Mutating a nanobody against a Vampirovibrio DUF2203 protein

The target is a DUF2203 domain-containing protein from Vampirovibrio, or possibly one domain of it: MTAYEFNKFFALEEAVEELPWVVGQLKQAHAEMRELRDAAILSKRLVLARQNSGRKTTDAEVVALQERFEAFEEAVAAWVDKFGQQGIILRDVDAGLIDFPYRAESTGEVYLLCWRLNEDGIFYFHGVNEGFAGRHPITLLPD

The starting design is a nanobody: DVQLVESGGGLVQPGGSLRLSCAASESFLALYAMAWYRQGPGEQRELVAVIDIAGSTNYADSVKGRFTISRDNAKNMVYLLMSNLRPEDTAVYYCNRLDHGPWGQGTQVTVSS

Computed backbone of the complex, before any changes:
Amino acid sequence: MTAYEFNKFFALEEAVEELPWVVGQLKQAHAEMRELRDAAILSKRLVLARQNSGRKTTDAEVVALQERFEAFEEAVAAWVDKFGQQGIILRDVDAGLIDFPYRAESTGEVYLLCWRLNEDGIFYFHGVNEGFAGRHPITLLPD
Amino acid sequence: DVQLVESGGGLVQPGGSLRLSCAASESFLALYAMAWYRQGPGEQRELVAVIDIAGSTNYADSVKGRFTISRDNAKNMVYLLMSNLRPEDTAVYYCNRLDHGPWGQGTQVTVSS
Repeated sequence: MTAYEFNKFFALEEAVEELPWVVGQLKQAHAEMRELRDAAILSKRLVLARQNSGRKTTDAEVVALQERFEAFEEAVAAWVDKFGQQGIILRDVDAGLIDFPYRAESTGEVYLLCWRLNEDGIFYFHGVNEGFAGRHPITLLPD
Repeated sequence: DVQLVESGGGLVQPGGSLRLSCAASESFLALYAMAWYRQGPGEQRELVAVIDIAGSTNYADSVKGRFTISRDNAKNMVYLLMSNLRPEDTAVYYCNRLDHGPWGQGTQVTVSS
């Protein structure tokens, strides 16, 4: 639980400097998700229309629908990995919830600088075990 | 948008177990951090457990080691396995996207002898 493995720790200013890149990646992720979601919805609607007409759904149609869902899952994993390669934790693709690992020099304690898409800067942090709902104002961040 | 229906609550003795389920409407749960919350009598709703899109989990201190959040994105399901239940776990439990309203009706868990 507390055994998080962090590739990098960010100073606050350093994390702020990453935000343009993060926003760019999130925009790409949202566009790709929309395309994959639209394709999966269309495939499901075609299967349902066939069933409603009294026709049997074939094994190939079931497999194709499953493959579209798997492509979706694979895309999410790839985005998590892309952010992770920069030391950045992607928590939620849709809301654009991002954490940046931070280590206080005074105590060696690890915190997460917290940012959500459309926030104009990094104004919150939380402990490793607190999650988004337990965010504290950045003014309380230990040095 | 995403509509969520909680189920699996009930009356259970102290030390017992329950598994709560959260069924999402047609959605792609893989995009969302998902959470369980609870609201006891006369209390404010509190976060109990979170699972992010990578499968990383976090728990409130009061339930750590006793509760397990999990997800099955293929089935559009989120679960909360509650073990070693205590009277103070009595609450209405809600499933939602992390820090997202609106709320469903929840599912009542009552731990009483």

All structures and binding outcomes here are computed, and none has been tested by experiment. Residues are numbered sequentially along each chain, without an antibody numbering scheme.

The nanobody's CDR1 lies against the target's helices, with Phe28 among target Arg37, Ala40, Ile41, Phe69 and Phe72, and Leu31 against Met33, Phe72 and Val93. Binder Leu31 and, in CDR2, Ile53 form backbone hydrogen bonds with the target stretch from Arg91 to Asp94. Binder Asp52 pairs with target Arg91, and binder Arg97 with target Asp94. CDR3 also reaches the target loop bearing Phe132 and Ala133. Each step mutates the working design, the best one so far.

1. Y32H/N58G. Binder Tyr32 in CDR1 rests on target Asp94, while Asn58 in CDR2 grazes Met1, Val128 and Asn129. The variant shows a loss in predicted affinity and is set aside. His32 still meets Asp94, Gly58 only brushes the target, and binder Asn73 no longer lies against Glu73. The smaller ring or a more flexible CDR2 could be responsible.

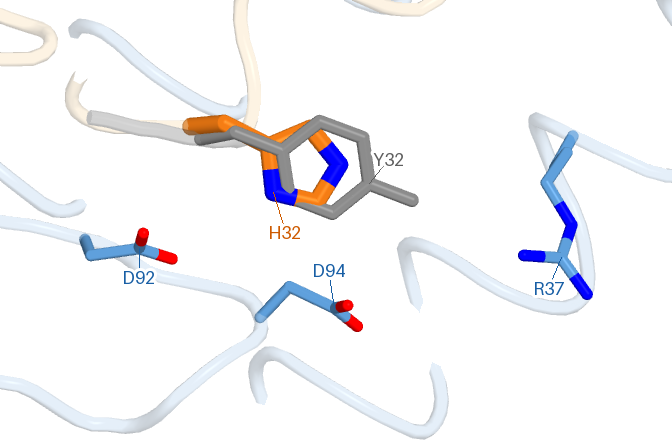
Y32H near target Arg37, Asp92 and Asp94, with the old side chain gray, the new one orange and target residues blue. Throughout, dashed lines are the polar contacts of just the one model drawn; the discussion ignores those that don't recur across predictions.

2. Y59L. Binder Tyr59 in CDR2 leans on the target's N-terminal Met1. This variant's modelled affinity appears higher than the working design's, and Leu59 is carried forward. The leucine has no lasting target contact, but the interface adjusts elsewhere: binder Tyr32 gains contact with Asp92, Arg97 forms a salt bridge to it, and Ala33 settles against Arg91. Some contacts go, including binder Ile53's with Val76. The benefit is probably indirect, through a change in seating.

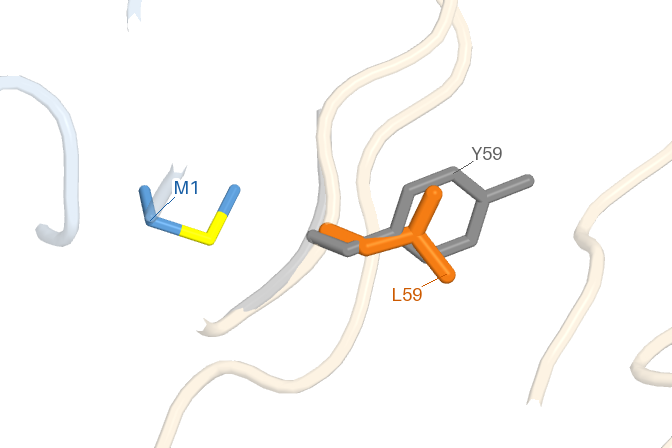
Y59L beside target Met1, with the old binder laid onto the new pose.

3. Y32K. Binder Tyr32 now lies across target Asp92 and Asp94 and hydrogen-bonds to the latter. Predicted engagement of the target wanes, so tyrosine stays. Lys32 touches Asp92 and makes a salt bridge with Asp94, but an ion pair on a flexible chain apparently does not make up for the ring and its hydroxyl.

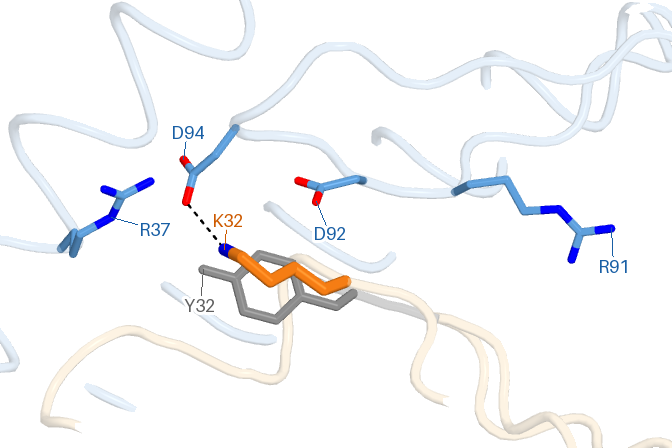
Y32K with target Arg37, Arg91, Asp92 and Asp94.

4. A33Q/I53W. Binder Ala33 sits against target Arg91 and shares a backbone hydrogen bond with it; Ile53 nestles among Val80, Leu90 and Arg91. The result is a large loss in predicted affinity, and the pair is dropped. The variant cannot be placed reliably on the target, so its contacts are unknown. Both mutations add bulk beside the target strand, and either might crowd it.

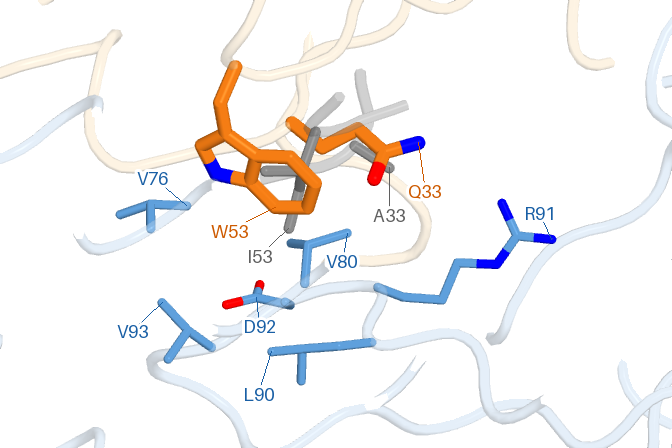
I53W and A33Q with target Val76, Val80 and Leu90 through Val93.

5. V50F/H100L. Binder Val50 in CDR2 only skims target Tyr4, and His100 in CDR3 contacts Ala95. Computed affinity comes out higher, and both mutations join the working design. Phe50 lightly touches Arg91, Val128 and Asn129, while Leu100 fits against Asp92, Leu97, Arg116 and Phe132. Burying leucine beside the target's Leu97 and Phe132 is a plausible source of the gain, though this step cannot separate the two changes.

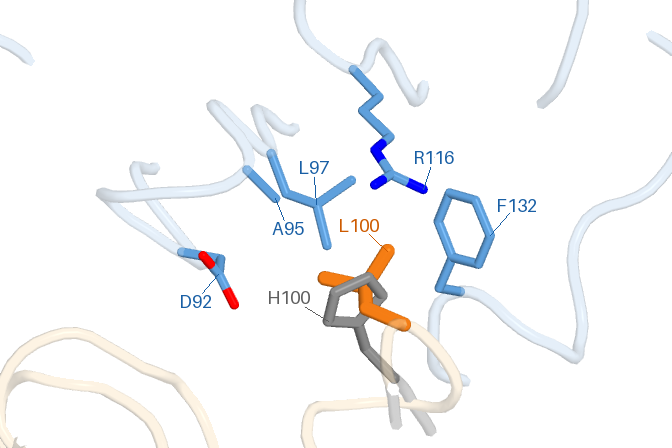
H100L with target Asp92, Ala95, Leu97, Arg116 and Phe132.

6. Y32R. Binder Tyr32 still spans target Asp92 and Asp94, with its hydrogen bond to Asp94. Modelled engagement weakens sharply, and the mutation is discarded. Arg32 forms salt bridges with both aspartates, yet no longer lies against Asp94. As with lysine, complementary charge seems a poor substitute for the fit of tyrosine.

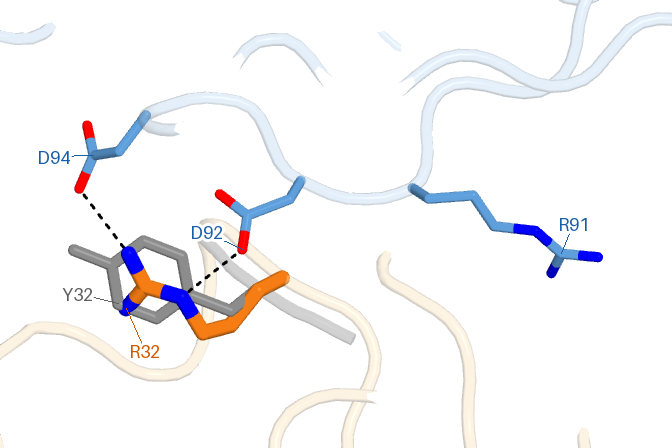
Y32R with target Arg91, Asp92 and Asp94.

7. F28V/L100G. Binder Phe28 covers the helical patch around target Ile41, Phe69 and Phe72, and Leu100 occupies the site by Leu97 and Phe132. The variant suffers a large loss in predicted affinity and is not kept. Val28 retains only Phe72, Gly100 makes no stable contact, and binder Tyr32 loses its hydrogen bond to Asp94. Stripping nonpolar surface from two sites at once probably explains the drop.

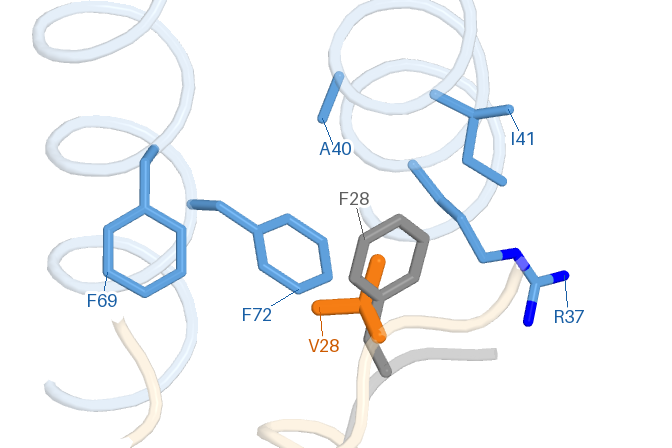
F28V with target Arg37, Ala40, Ile41, Phe69 and Phe72.

8. S56Y/N58G. In CDR2, binder Ser56 grazes target Met1, and Asn58 now hydrogen-bonds to Asn129. Expected affinity appears lower than the working design's, so neither mutation stays. Tyr56 reaches target Tyr4, but Gly58 gives up the hydrogen bond. Both variants containing Gly58 fare worse, which suggests that asparagine is useful here, although it is never changed alone.

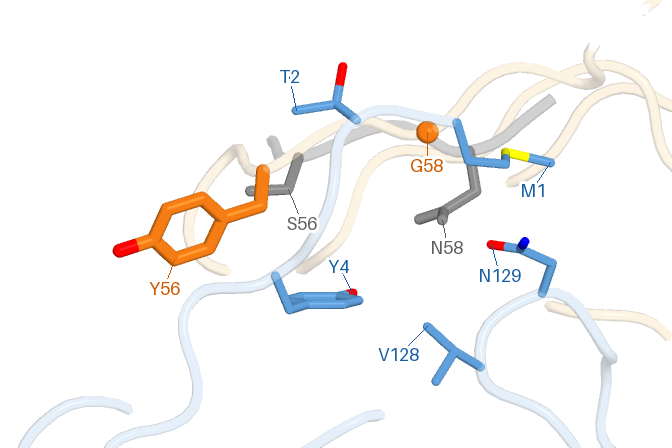
N58G and S56Y with target Met1, Thr2, Tyr4, Val128 and Asn129.

9. F28P/S56N. Binder Phe28 contacts target Arg37, Ala40, Ile41, Phe69 and Phe72, while Ser56 hardly reaches Met1. Predicted engagement intensifies, and this variant becomes the working design. Pro28 keeps Arg37, Ile41 and Phe72, Asn56 has no persistent contact, and binder Ser27 gains a hydrogen bond to Arg37. Proline may hold CDR1 in a favorable shape that offsets its smaller surface, but a contribution from Asn56 cannot be excluded.

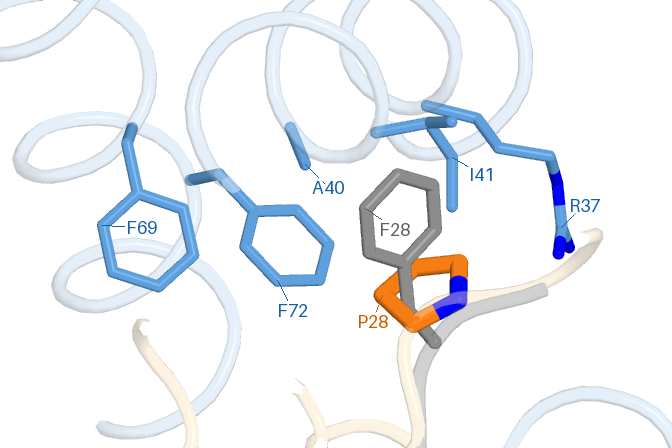
F28P with target Arg37, Ala40, Ile41, Phe69 and Phe72.

10. D52G. Binder Asp52 in CDR2, initially salt-bridged to target Arg91, by now only brushes it. Predicted affinity is roughly at parity, and the working design keeps Asp52. Gly52 makes no regular target contact, so the aspartate apparently contributes little in this pose.

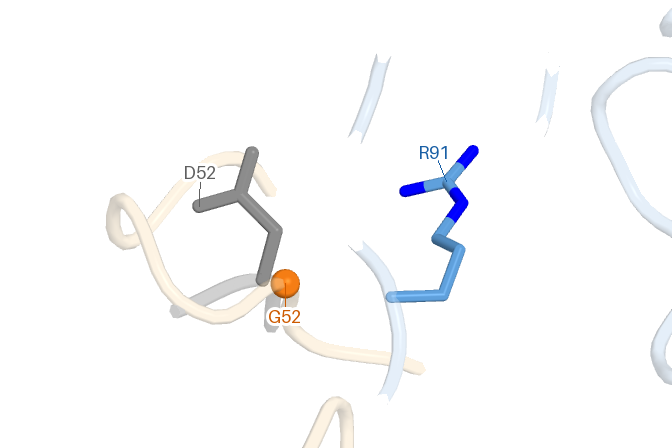
D52G beside target Arg91.

11. A30P/L31Q. Binder Ala30 rests on target Phe72; Leu31 tucks among Met33, Phe72 and Val93 and bonds to the Val93 backbone. Modelled affinity comes out far lower, and the pair is rejected. Pro30 merely skims Glu73 and Val76, while Gln31 keeps only Phe72 and loses the backbone bond. The hydrogen bonds from binder Ser27 and Tyr32 also go. A polar amide likely suits this greasy hollow poorly, and proline at 30 may distort the loop.

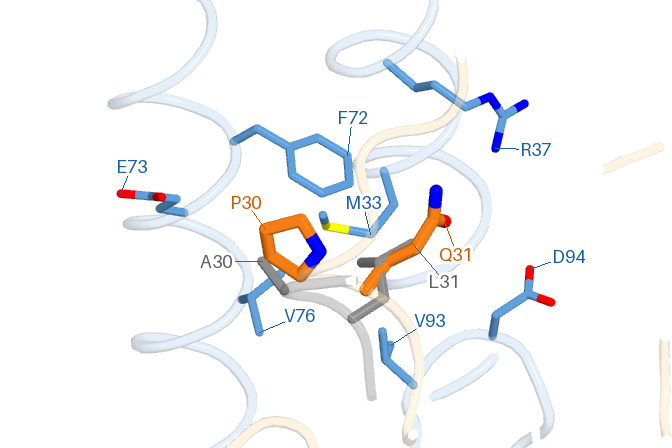
L31Q and A30P with target Met33, Phe72, Glu73, Val76, Val93 and Asp94.

12. P28Q/L100I. Binder Pro28 meets target Arg37, Ile41 and Phe72, and Leu100 meets Asp92, Leu97, Arg116 and Phe132. Computed engagement wanes, leaving the working design unchanged. Gln28 loses Ile41, Ile100 loses Arg116, and the bond from binder Ser27 to Arg37 disappears. A looser CDR1 or the different branching of isoleucine could each account for this.

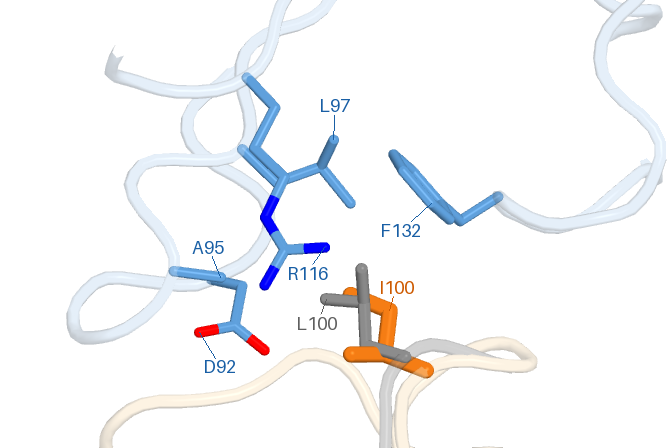
L100I with target Asp92, Ala95, Leu97, Arg116 and Phe132.

13. P28V/L31F. Binder Pro28 lies on the helical patch by target Ile41, and Leu31 fills the hollow between Met33, Phe72 and Val93. The variant shows a large loss in predicted affinity and is set aside. Val28 misses Ile41. Phe31 keeps its backbone bonding and reaches Val76 and Trp79, but binder Ala30 comes off Phe72, Tyr32 leaves Asp92, and Ser27 loses its hydrogen bond. The larger ring, the missing proline or both may displace CDR1.

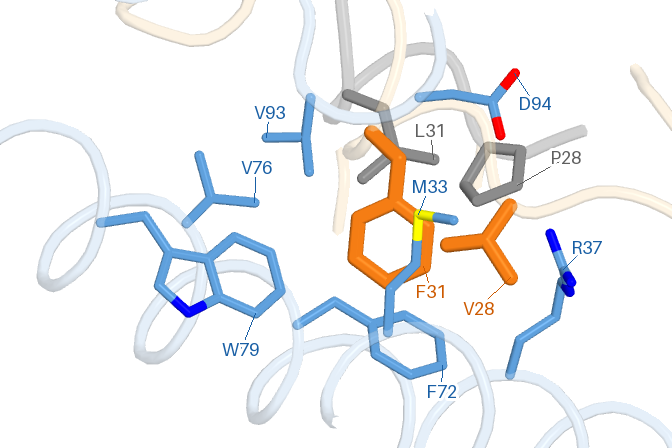
L31F and P28V with target Met33, Arg37, Phe72, Val76, Trp79, Val93 and Asp94.

14. Y32I. Binder Tyr32 lies over target Asp92 and Asp94, hydrogen-bonded to Asp94. Expected affinity appears far lower, and tyrosine is retained. Ile32 touches only Asp92, and binder Leu100 loses contact with Asp92 and Leu97. Together with the other substitutions here, this suggests that the site wants both a broad ring and a polar tip.

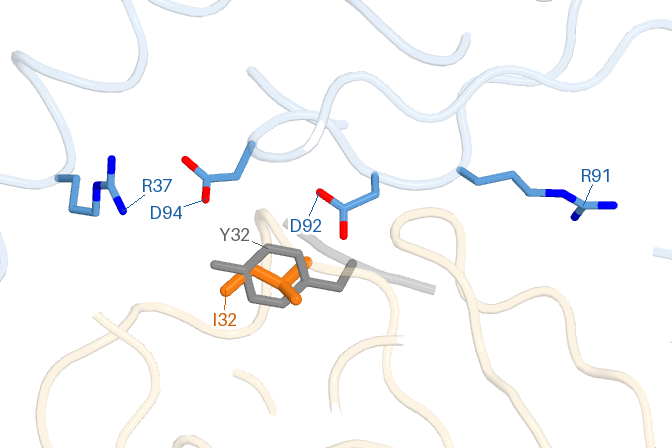
Y32I with target Arg37, Arg91, Asp92 and Asp94.

15. R97H. Binder Arg97 in CDR3 forms a salt bridge with target Asp92. Predicted engagement falls steeply, so arginine stays. His97 still touches Asp92 and hydrogen-bonds to it, but is shorter and mostly uncharged. At this position the ion pair itself probably matters.

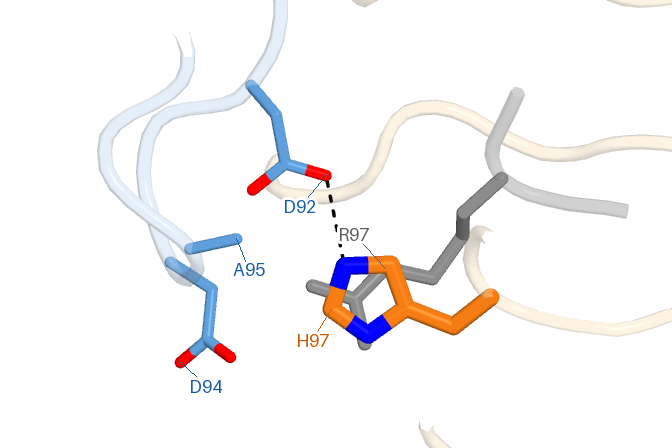
R97H with target Asp92, Asp94 and Ala95.

16. L100R. Binder Leu100 sits against target Asp92, Leu97, Arg116 and Phe132. The mutation brings a large loss in predicted affinity and is dropped. Arg100 makes salt bridges with Asp92 and Asp94 and touches Ala95, but abandons Leu97 and Phe132 and brings its positive charge near Arg116. Binder Tyr32 also loses its bond to Asp94. Lost nonpolar burial and charge repulsion likely outweigh the new ion pairs.

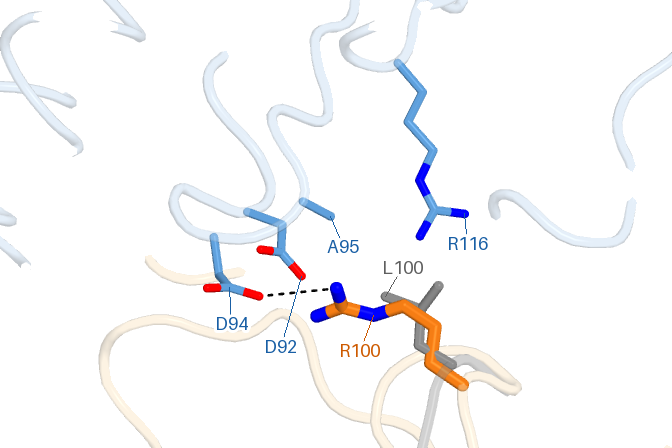
L100R with target Asp92, Asp94, Ala95 and Arg116, the old binder laid onto the new pose.

17. R97W/L98E. Binder Arg97 pairs with target Asp92, while Leu98 lies along Arg91 and bonds to the Phe132 backbone. Modelled affinity comes out far lower, and the pair is discarded. The pose shifts: both new residues lean on Phe132, and Glu98 forms a salt bridge with Arg116. The original contacts of both positions vanish, as do the hydrogen bonds from binder Ser27 and Tyr32. Losing the charge at 97 fits the previous step, though Glu98 may add to the cost.

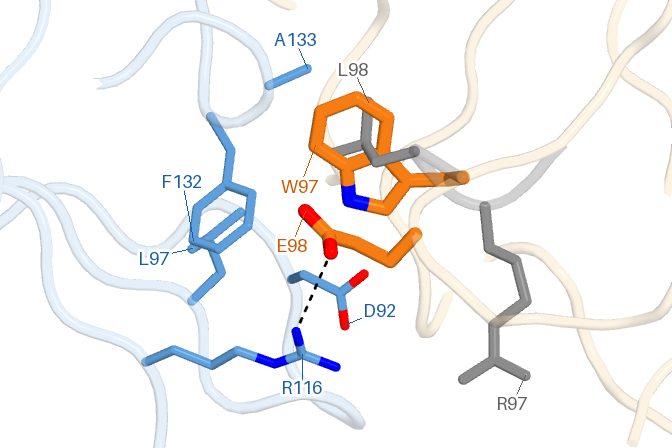
L98E and R97W with target Asp92, Leu97, Arg116, Phe132 and Ala133, the old binder laid onto the new pose.

The best design overall comes from step 9 and carries F28P/V50F/S56N/Y59L/H100L. Its interface is modelled with confidence, and its predicted binding is far better than the starting design's: DVQLVESGGGLVQPGGSLRLSCAASESPLALYAMAWYRQGPGEQRELVAFIDIAGNTNLADSVKGRFTISRDNAKNMVYLLMSNLRPEDTAVYYCNRLDLGPWGQGTQVTVSS

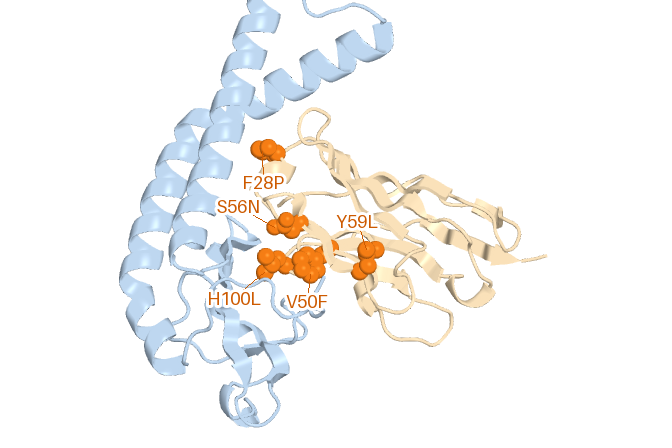
The final complex, target pale blue and binder pale orange, with side chains that differ from the start as orange spheres.

The predictions favor a binder centered on the target's Arg91 to Asp94 stretch. The clearest preferences, each tested by single mutations, are tyrosine at 32 over Asp92 and Asp94, arginine at 97 paired with Asp92, and leucine at 100 against Leu97 and Phe132. Leucine is also preferred to tyrosine at 59, apparently indirectly.

Paired mutations give weaker support to proline at 28 by target Ile41 and Phe72, alanine at 30, leucine at 31 in the Met33 hollow, and asparagine at 58 by Asn129. They also favor keeping Ala33, Ile53 and Leu98 along Arg91. Binder Phe50 and Asn56 arrive with gains but are never isolated, and Asp52 seems dispensable.

The predictions argue against adding bulk at 33 and 53 together, trimming the nonpolar contacts of CDR1 and CDR3 together, or removing the charge at 97. Although the target's aspartates invite positive partners, the models disfavor them at 32 and 100, where new salt bridges replace better-fitting side chains.